# Editing a nanobody against a mycobacterial condensation domain protein

The target is a condensation domain-containing protein from Mycobacterium marinum.

Target sequence: VVLHLDGPLDTEALRAALDDLITRHETLRTRFSTTSEGIGYQDILTPNQANLSWHVVDARGWTPQHLHTAIDEATNYHFDLAAEIPIRATILHTAPHQHVLVLLIHRIAADGWSLGPLARDLDTAYTARLHGHPPAWVPLPVHY

Starting nanobody, numbered sequentially rather than by an antibody scheme: EVQLVESGGGLVQAGGSLRLSCVASGITFGLAYMAWYRQPPGNERDWVATIFLGIPNYADSVKGRFTVSRDNAKNTLYLQMNSLEPEDTATYYCWDGITGIWGQGTLVTVSS

All structures and binding outcomes here come from a prediction model, not from measurement.

## The target's helix face and strand edge

Problem: In the binder, CDR1 Leu31 grazes target Asp123, and CDR3 Ile98 rests on target Ala119. What do L31F and I98E do?

Solution: This mutant is predicted to bind more weakly, so the starting sequence remains the working design. Phe31 stays peripheral. Glu98 meets target Gly116 and forms a salt bridge with Arg120 but leaves Ala119, while binder Phe29 loses target Gly116 and Pro117. An exposed ion pair may not repay lost nonpolar packing.

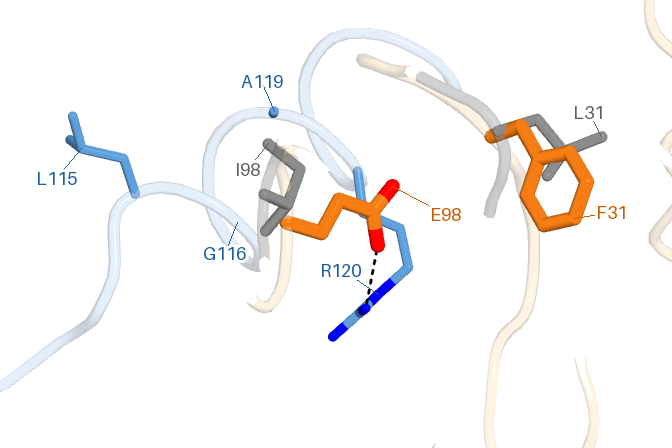
I98E and L31F near target Ala119 and Arg120, with old side chains gray, new ones orange and target residues blue. The close-ups each come from a single predicted structure, whose polar contacts are dashed; the description keeps to bonds found in a majority of the models.

Problem: Binder Tyr33 in CDR1 lies against target Leu3, and Pro56 in CDR2 touches target Asp6, sharing a backbone hydrogen bond with it. How do Y33W and P56F fare?

Solution: Predicted affinity is far lower, and both edits are dropped. The model cannot place the mutant reliably. Losing proline's rigidity may unsettle the backbone pairing, though the bulkier tryptophan could also contribute.

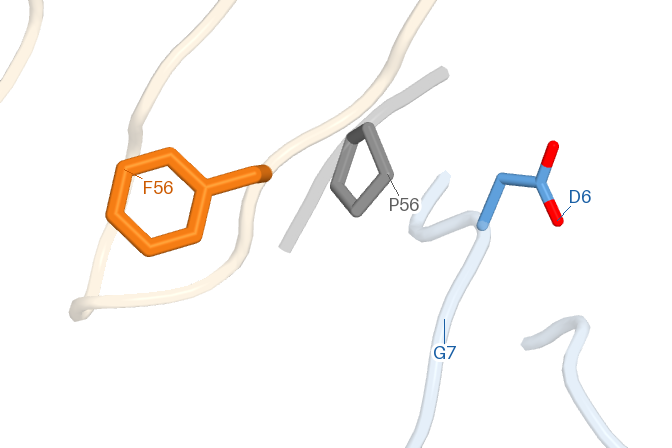
P56F beside target Asp6 and Gly7.

Problem: Y33L shrinks the binder side chain on target Leu3, and Y58F removes the hydroxyl from a CDR2 tyrosine that only brushes target Asp6. Does predicted binding shift?

Solution: Predicted affinity is about the same, and the working design stands. Leu33 hardly reaches target Leu3, and Phe58 has no consistent contact. Neither the ring at 33 nor the hydroxyl at 58 seems essential at this stage.

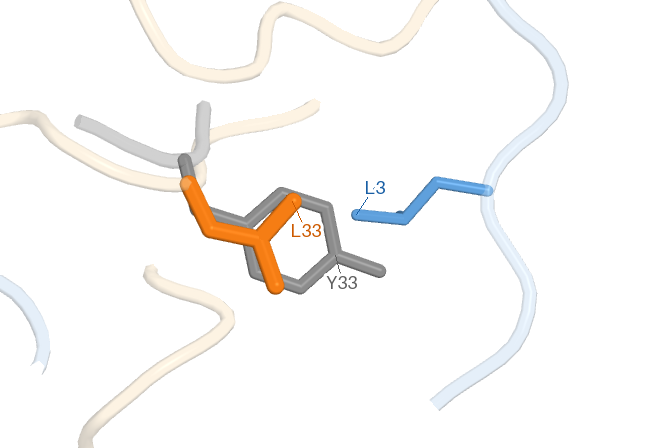
Y33L beside target Leu3.

Problem: In CDR1, binder Leu31 skims target Asp123, while Ala32 sits on the target helix at Ala119 and Asp123. What follows from L31I and A32P?

Solution: The mutant is predicted to bind more tightly and becomes the working design. Both positions keep their partners, and binder Phe29 loses target Pro117, so the contacts do not explain the gain. Proline may hold CDR1 in a suitable shape, but its effect cannot be separated from that of Ile31.

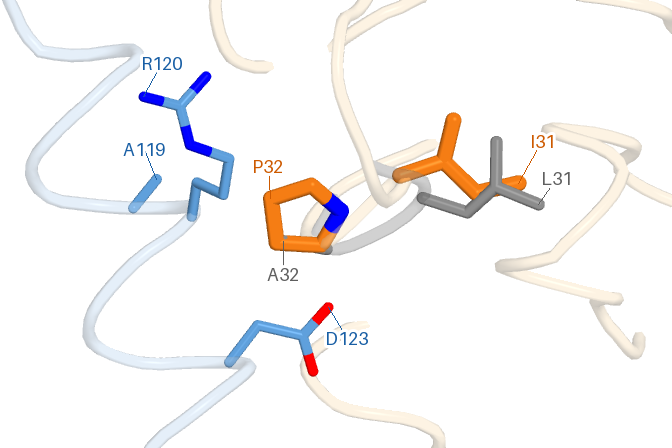
A32P and L31I opposite target Ala119, Arg120 and Asp123.

Problem: Binder Phe29 in CDR1 leans on target Arg120, and Asn57 in CDR2 touches target His4 and hydrogen-bonds to its backbone. What happens with F29D and N57A?

Solution: Predicted affinity is higher, and both edits join the working design. Asp29 stays against Arg120, a complementary charge, although no salt bridge appears. Ala57 only brushes target His4, Leu5 and Asp6. Binder Phe52 loses target Leu5, but Pro56 gains target Gly7, and Tyr58 settles against Asp6 with a backbone hydrogen bond. The smaller residue at 57 may let CDR2 fit the strand edge better.

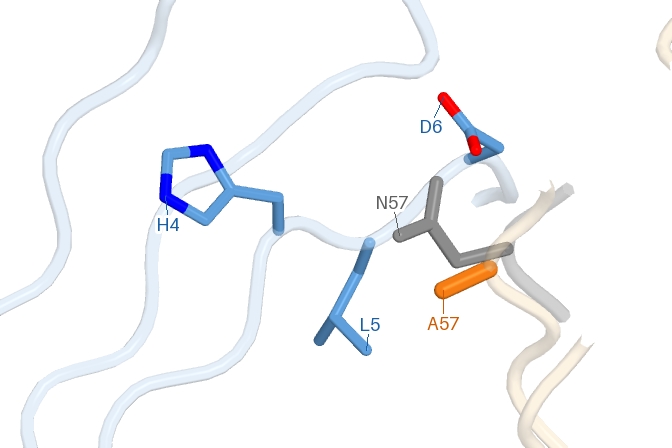
N57A alongside target His4, Leu5 and Asp6.

## The hydrophobic patch and the CDR3 contact

Problem: Binder Ile55 in CDR2 nestles among target Leu5, Gly7, Leu9 and Tyr126, and Ile98 touches target Ala119. What is the effect of I55L with I98Y?

Solution: The mutant is predicted to bind far more weakly and is set aside. No dependable bound structure emerges. Leucine preserves size and hydrophobicity, so the likelier culprit is tyrosine, whose ring may be too large for the space beside the helix.

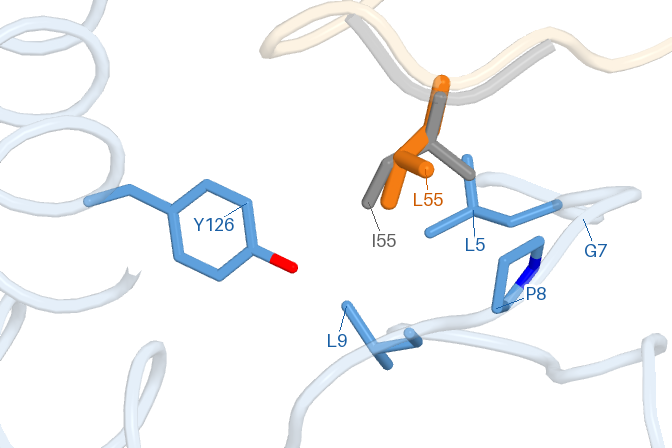
I55L among target Leu5, Gly7, Leu9 and Tyr126.

Problem: In CDR2, binder Leu53 contacts target Leu122, Asp123 and Tyr126, next to Ile55 on the patch around target Leu5 and Leu9. How does the design respond to L53N and I55G?

Solution: Predicted affinity falls sharply, and neither edit is kept. The binder's placement becomes uncertain. Asparagine is polar and glycine has no side chain, so together they probably leave a greasy surface poorly covered.

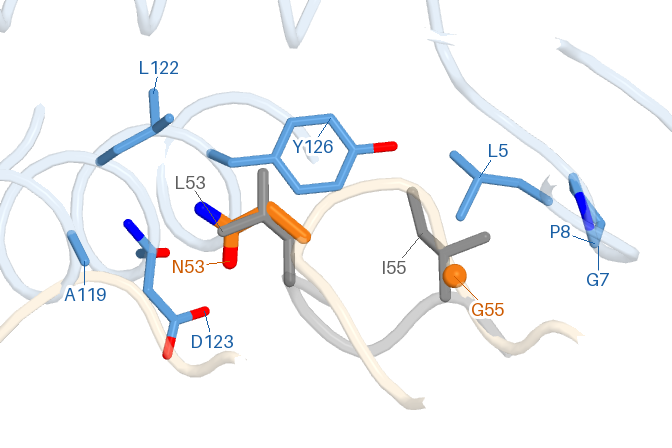
L53N and I55G, laid onto the earlier design's pose, near target Leu5, Leu122, Asp123 and Tyr126.

Problem: Binder Tyr58 now rests on target Asp6 with a backbone hydrogen bond, while Ile98 faces target Ala119. Where do Y58L and I98W lead?

Solution: Predicted binding is far weaker, leaving the working design unchanged. The model finds no trustworthy arrangement. Tryptophan may crowd the helix, and leucine may support the Asp6 contact less well than a flat ring.

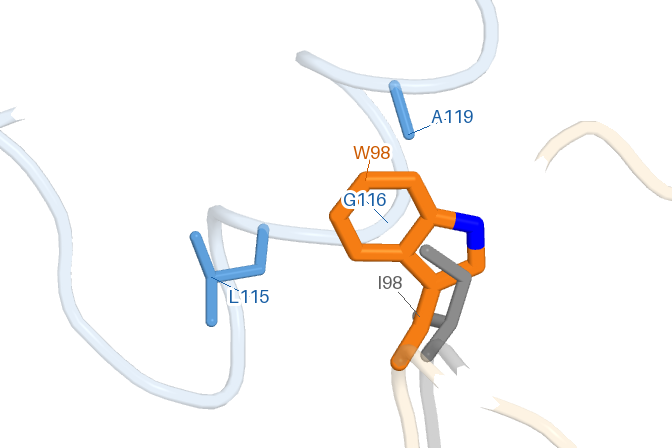
I98W near target Leu115, Gly116 and Ala119.

Problem: Binder Asp29 lies against target Arg120, and Ile98 against target Ala119. What comes of D29S and I98Y?

Solution: This mutant is predicted to bind much more weakly and is discarded. Ser29 scarcely reaches Arg120, Tyr98 trades Ala119 for target Leu115 and Gly116, and binder Pro56 loses target Gly7. Tyr98 is common to two large predicted losses, suggesting a poor fit, although removing the charge at 29 may matter too.

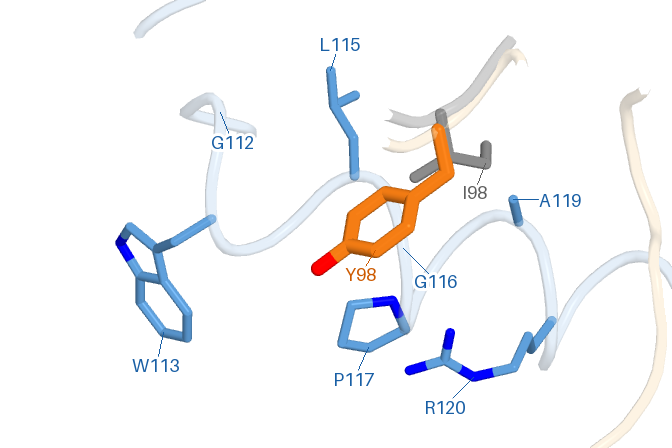
I98Y beside the target stretch from Gly112 to Arg120.

## CDR1 and the neighboring loops

Problem: In the working design, binder Tyr33 touches target Val1, and Tyr58 holds target Asp6. What if the edits are Y33K and Y58W?

Solution: Predicted affinity is much lower, so both tyrosines stay. The modelled complex is too uncertain to read for contacts. Lysine would put a charge near nonpolar target Val1 and Leu3, and tryptophan may be too large for the strand edge.

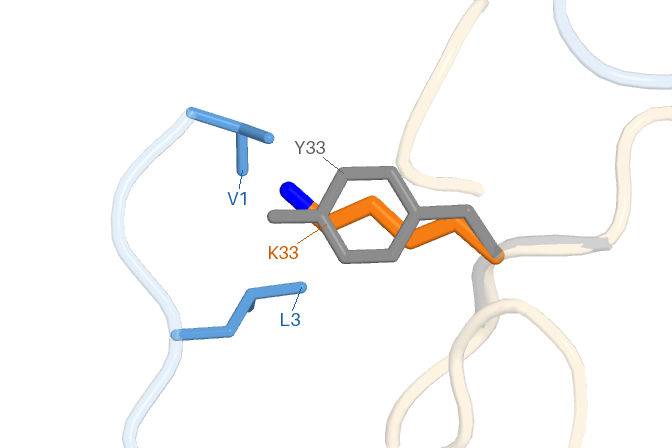
Y33K, laid onto the earlier design's pose, near target Val1 and Leu3.

Problem: Binder Asp29 meets target Arg120, while Pro56 touches target Gly7 and pairs with the backbone of Asp6. How do D29H and P56R compare?

Solution: The mutant is predicted to bind far more weakly and goes no further. His29 shifts to target Gly116, and Arg56 keeps the backbone bond but not the Gly7 contact. Binder Thr28 gains a backbone hydrogen bond to Arg120, yet Pro32 loses that residue and Ile55 loses target Gly7 and Leu9. Both loops seem to sit less snugly.

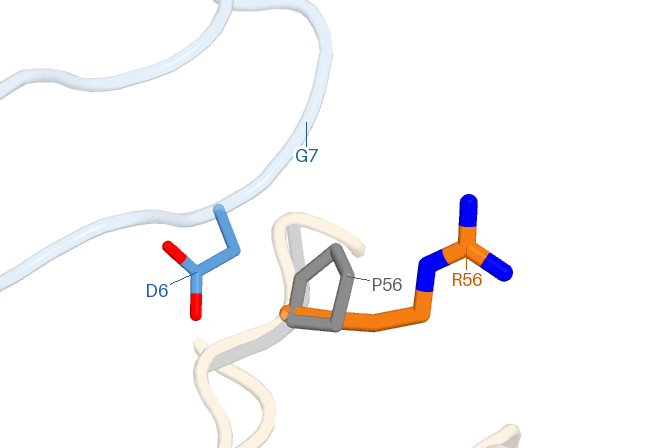
P56R beside target Asp6 and Gly7.

Problem: D29W and I98F put aromatic rings at the binder positions touching target Arg120 and Ala119, respectively. What is the result?

Solution: Predicted affinity is far lower, and the working design is retained. Trp29 still contacts Arg120, Phe98 keeps Ala119 and adds target Leu115, and binder Pro56 loses target Gly7. These contacts hardly explain so large a drop. However, every aromatic tried at 98 accompanies one, which suggests that the helix suits a smaller side chain.

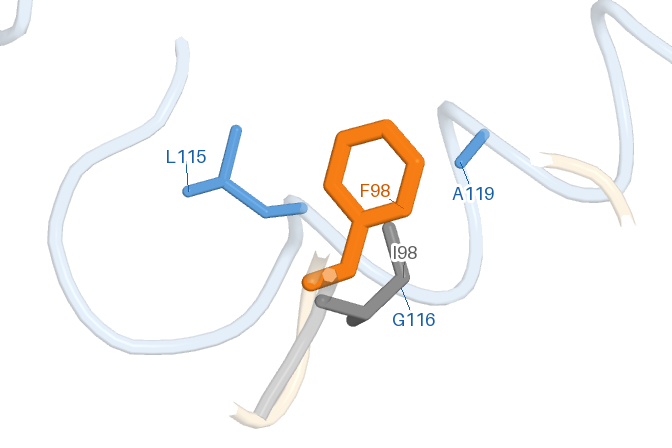
I98F against target Leu115, Gly116 and Ala119.

Problem: Binder Pro32 spans target Ala119, Arg120 and Asp123, whereas Thr99 in CDR3 has no lasting target contact. What do P32A and T99E bring?

Solution: A much weaker interaction is predicted, and the edits are abandoned. Ala32 misses Arg120, and Glu99 finds no partner. Binder Ile98 gains target Gly116, but Pro56 loses Gly7 and framework Asn72 loses its hydrogen bond to target Asp123. This fits the idea that proline organizes CDR1, without excluding an effect of Glu99.

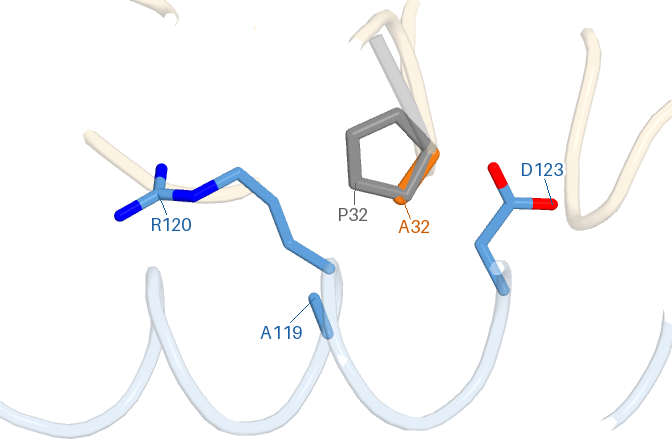
P32A opposite target Ala119, Arg120 and Asp123.

Problem: Binder Asp29 touches target Arg120, and Phe52 in CDR2 covers target Leu3 and Leu101. How does a mutant with D29E and F52H behave?

Solution: It is predicted to bind far more weakly and is not carried forward. The model cannot settle on how it docks. Glutamate preserves the charge at 29, so suspicion falls more on histidine, a polar substitute for a ring lying against leucines.

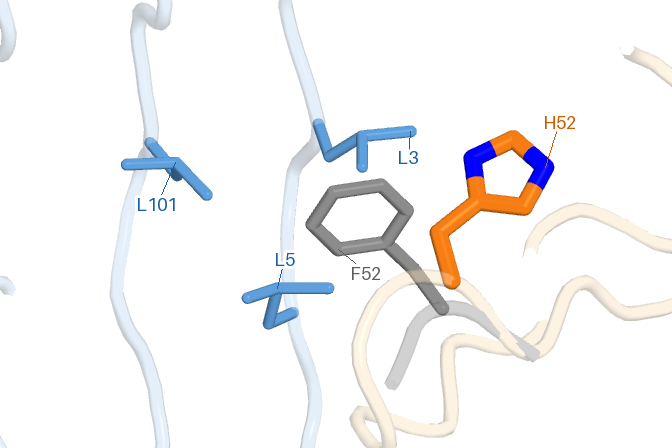
F52H, laid onto the earlier design's pose, near target Leu3, Leu5 and Leu101.

## Around target Asp123 and Asp6

Problem: Binder Gly30 in CDR1 just reaches target Arg120, and Thr50 in CDR2 grazes target Leu3. What changes with G30S and T50K?

Solution: Predicted affinity is lower, and the working design stays as it is. Ser30 gains a hydrogen bond to target Asp123, Lys50 remains marginal to Leu3, and binder Pro56 loses target Gly7. The new bond may be outweighed by losing glycine's backbone freedom or by placing a charge near leucine.

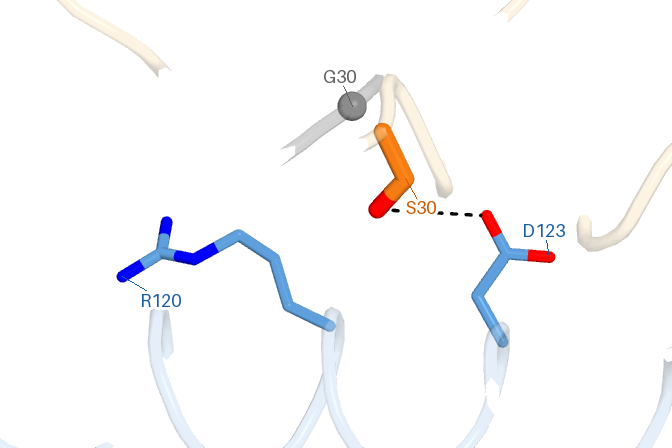
G30S near target Arg120 and Asp123.

Problem: Binder Ile31 lightly touches target Asp123, and Tyr58 lies on target Asp6 with a backbone hydrogen bond. What is predicted for I31M and Y58R?

Solution: The mutant is predicted to bind more weakly, so it is passed over. Met31 remains peripheral. Arg58 forms a salt bridge with Asp6, but the packing and backbone bond disappear. The ion pair seems a poor exchange for them.

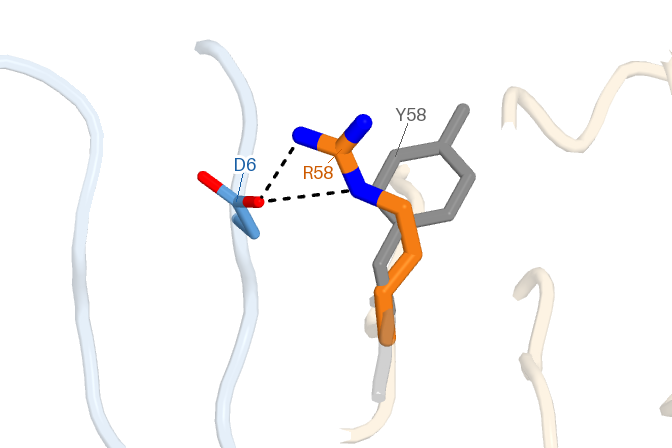
Y58R beside target Asp6.

Problem: Binder Pro32 sits on target Ala119, Arg120 and Asp123, and Pro56 lies by target Asp6 and Gly7. What happens on making P32I and P56A?

Solution: Predicted affinity drops steeply, and both prolines are kept. Ile32 has the same partners, Ala56 retains the backbone bond but not Gly7, and binder Ile98 gains target Leu115. However, binder Tyr58 and Asn72 lose their hydrogen bonds to target Asp6 and Asp123. The prolines may matter mainly by shaping the loops.

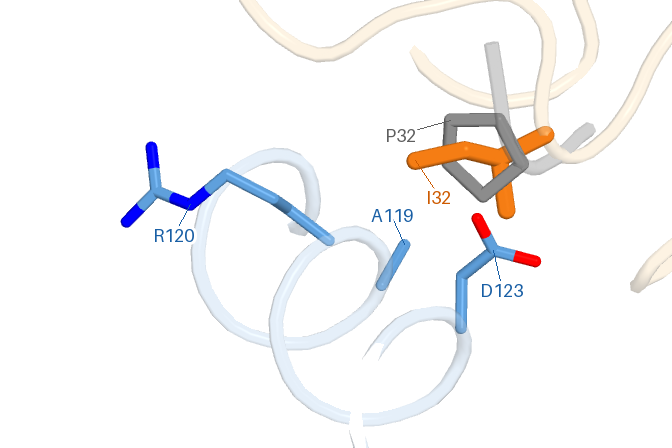
P32I against target Ala119, Arg120 and Asp123.

Problem: Binder Ile55 contacts target Leu5, Gly7, Leu9 and Tyr126, while Gly97 in CDR3 makes no regular contact. How do I55L and G97E turn out?

Solution: The mutant is predicted to bind more tightly and becomes the working design. Leu55 keeps Leu5, Leu9 and Tyr126, though both it and binder Pro56 lose Gly7. Glu97 has no steady partner. Binder framework Lys63 now meets target Asp6, and Ile98 adds target Gly116. A small repositioning may be responsible, but neither edit can be credited alone. Leucine evidently can be accommodated at 55, which points to Tyr98 in the earlier loss with I55L.

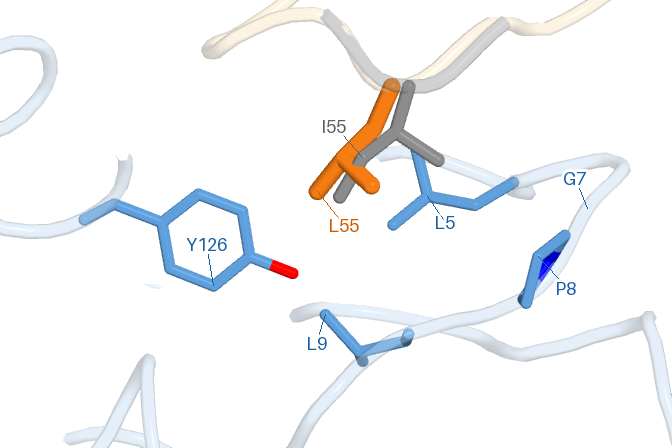
I55L among target Leu5, Gly7, Leu9 and Tyr126.

## What this target wants from a binder

The best design carries F29D, L31I, A32P, I55L, N57A and G97E. It is predicted to bind far more tightly than the starting nanobody, with a confidently modelled interface.

Final sequence: EVQLVESGGGLVQAGGSLRLSCVASGITDGIPYMAWYRQPPGNERDWVATIFLGLPAYADSVKGRFTVSRDNAKNTLYLQMNSLEPEDTATYYCWDEITGIWGQGTLVTVSS

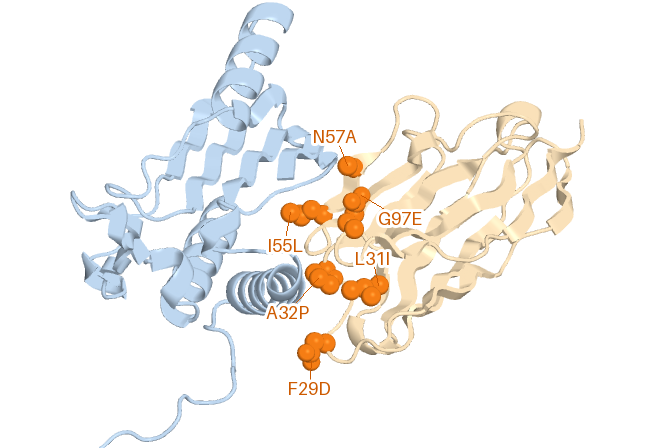
The final complex, with the target pale blue, the binder pale orange and side chains that differ from the start as orange spheres.

The predictions favor a hydrophobic CDR2 spanning the target's strands and helix. Binder Phe52 covers target Leu3 and Leu101, Leu53 meets Leu122 and Asp123, and Leu55 lies among Leu5, Leu9 and Tyr126. At the strand edge, they favor binder Pro56 and Tyr58 making backbone hydrogen bonds to target Asp6, with a small residue at 57 between them.

Along the helix, the favored binder residues are Asp29 by target Arg120, a rigid Pro32, and a compact, nonpolar Ile98 on target Gly116 and Ala119. The framework adds polar anchors: Arg70 forms a salt bridge and Asn72 a hydrogen bond with target Asp123, while Lys63 forms a salt bridge with target Asp6. These positions were never edited, so their importance is untested.

The predictions disfavor aromatics at binder position 98, polar residues or glycine in the hydrophobic part of CDR2, replacing either proline, and trading packing for an exposed salt bridge. Since every mutant pairs two edits, these preferences are inferences, best supported where several mutants agree.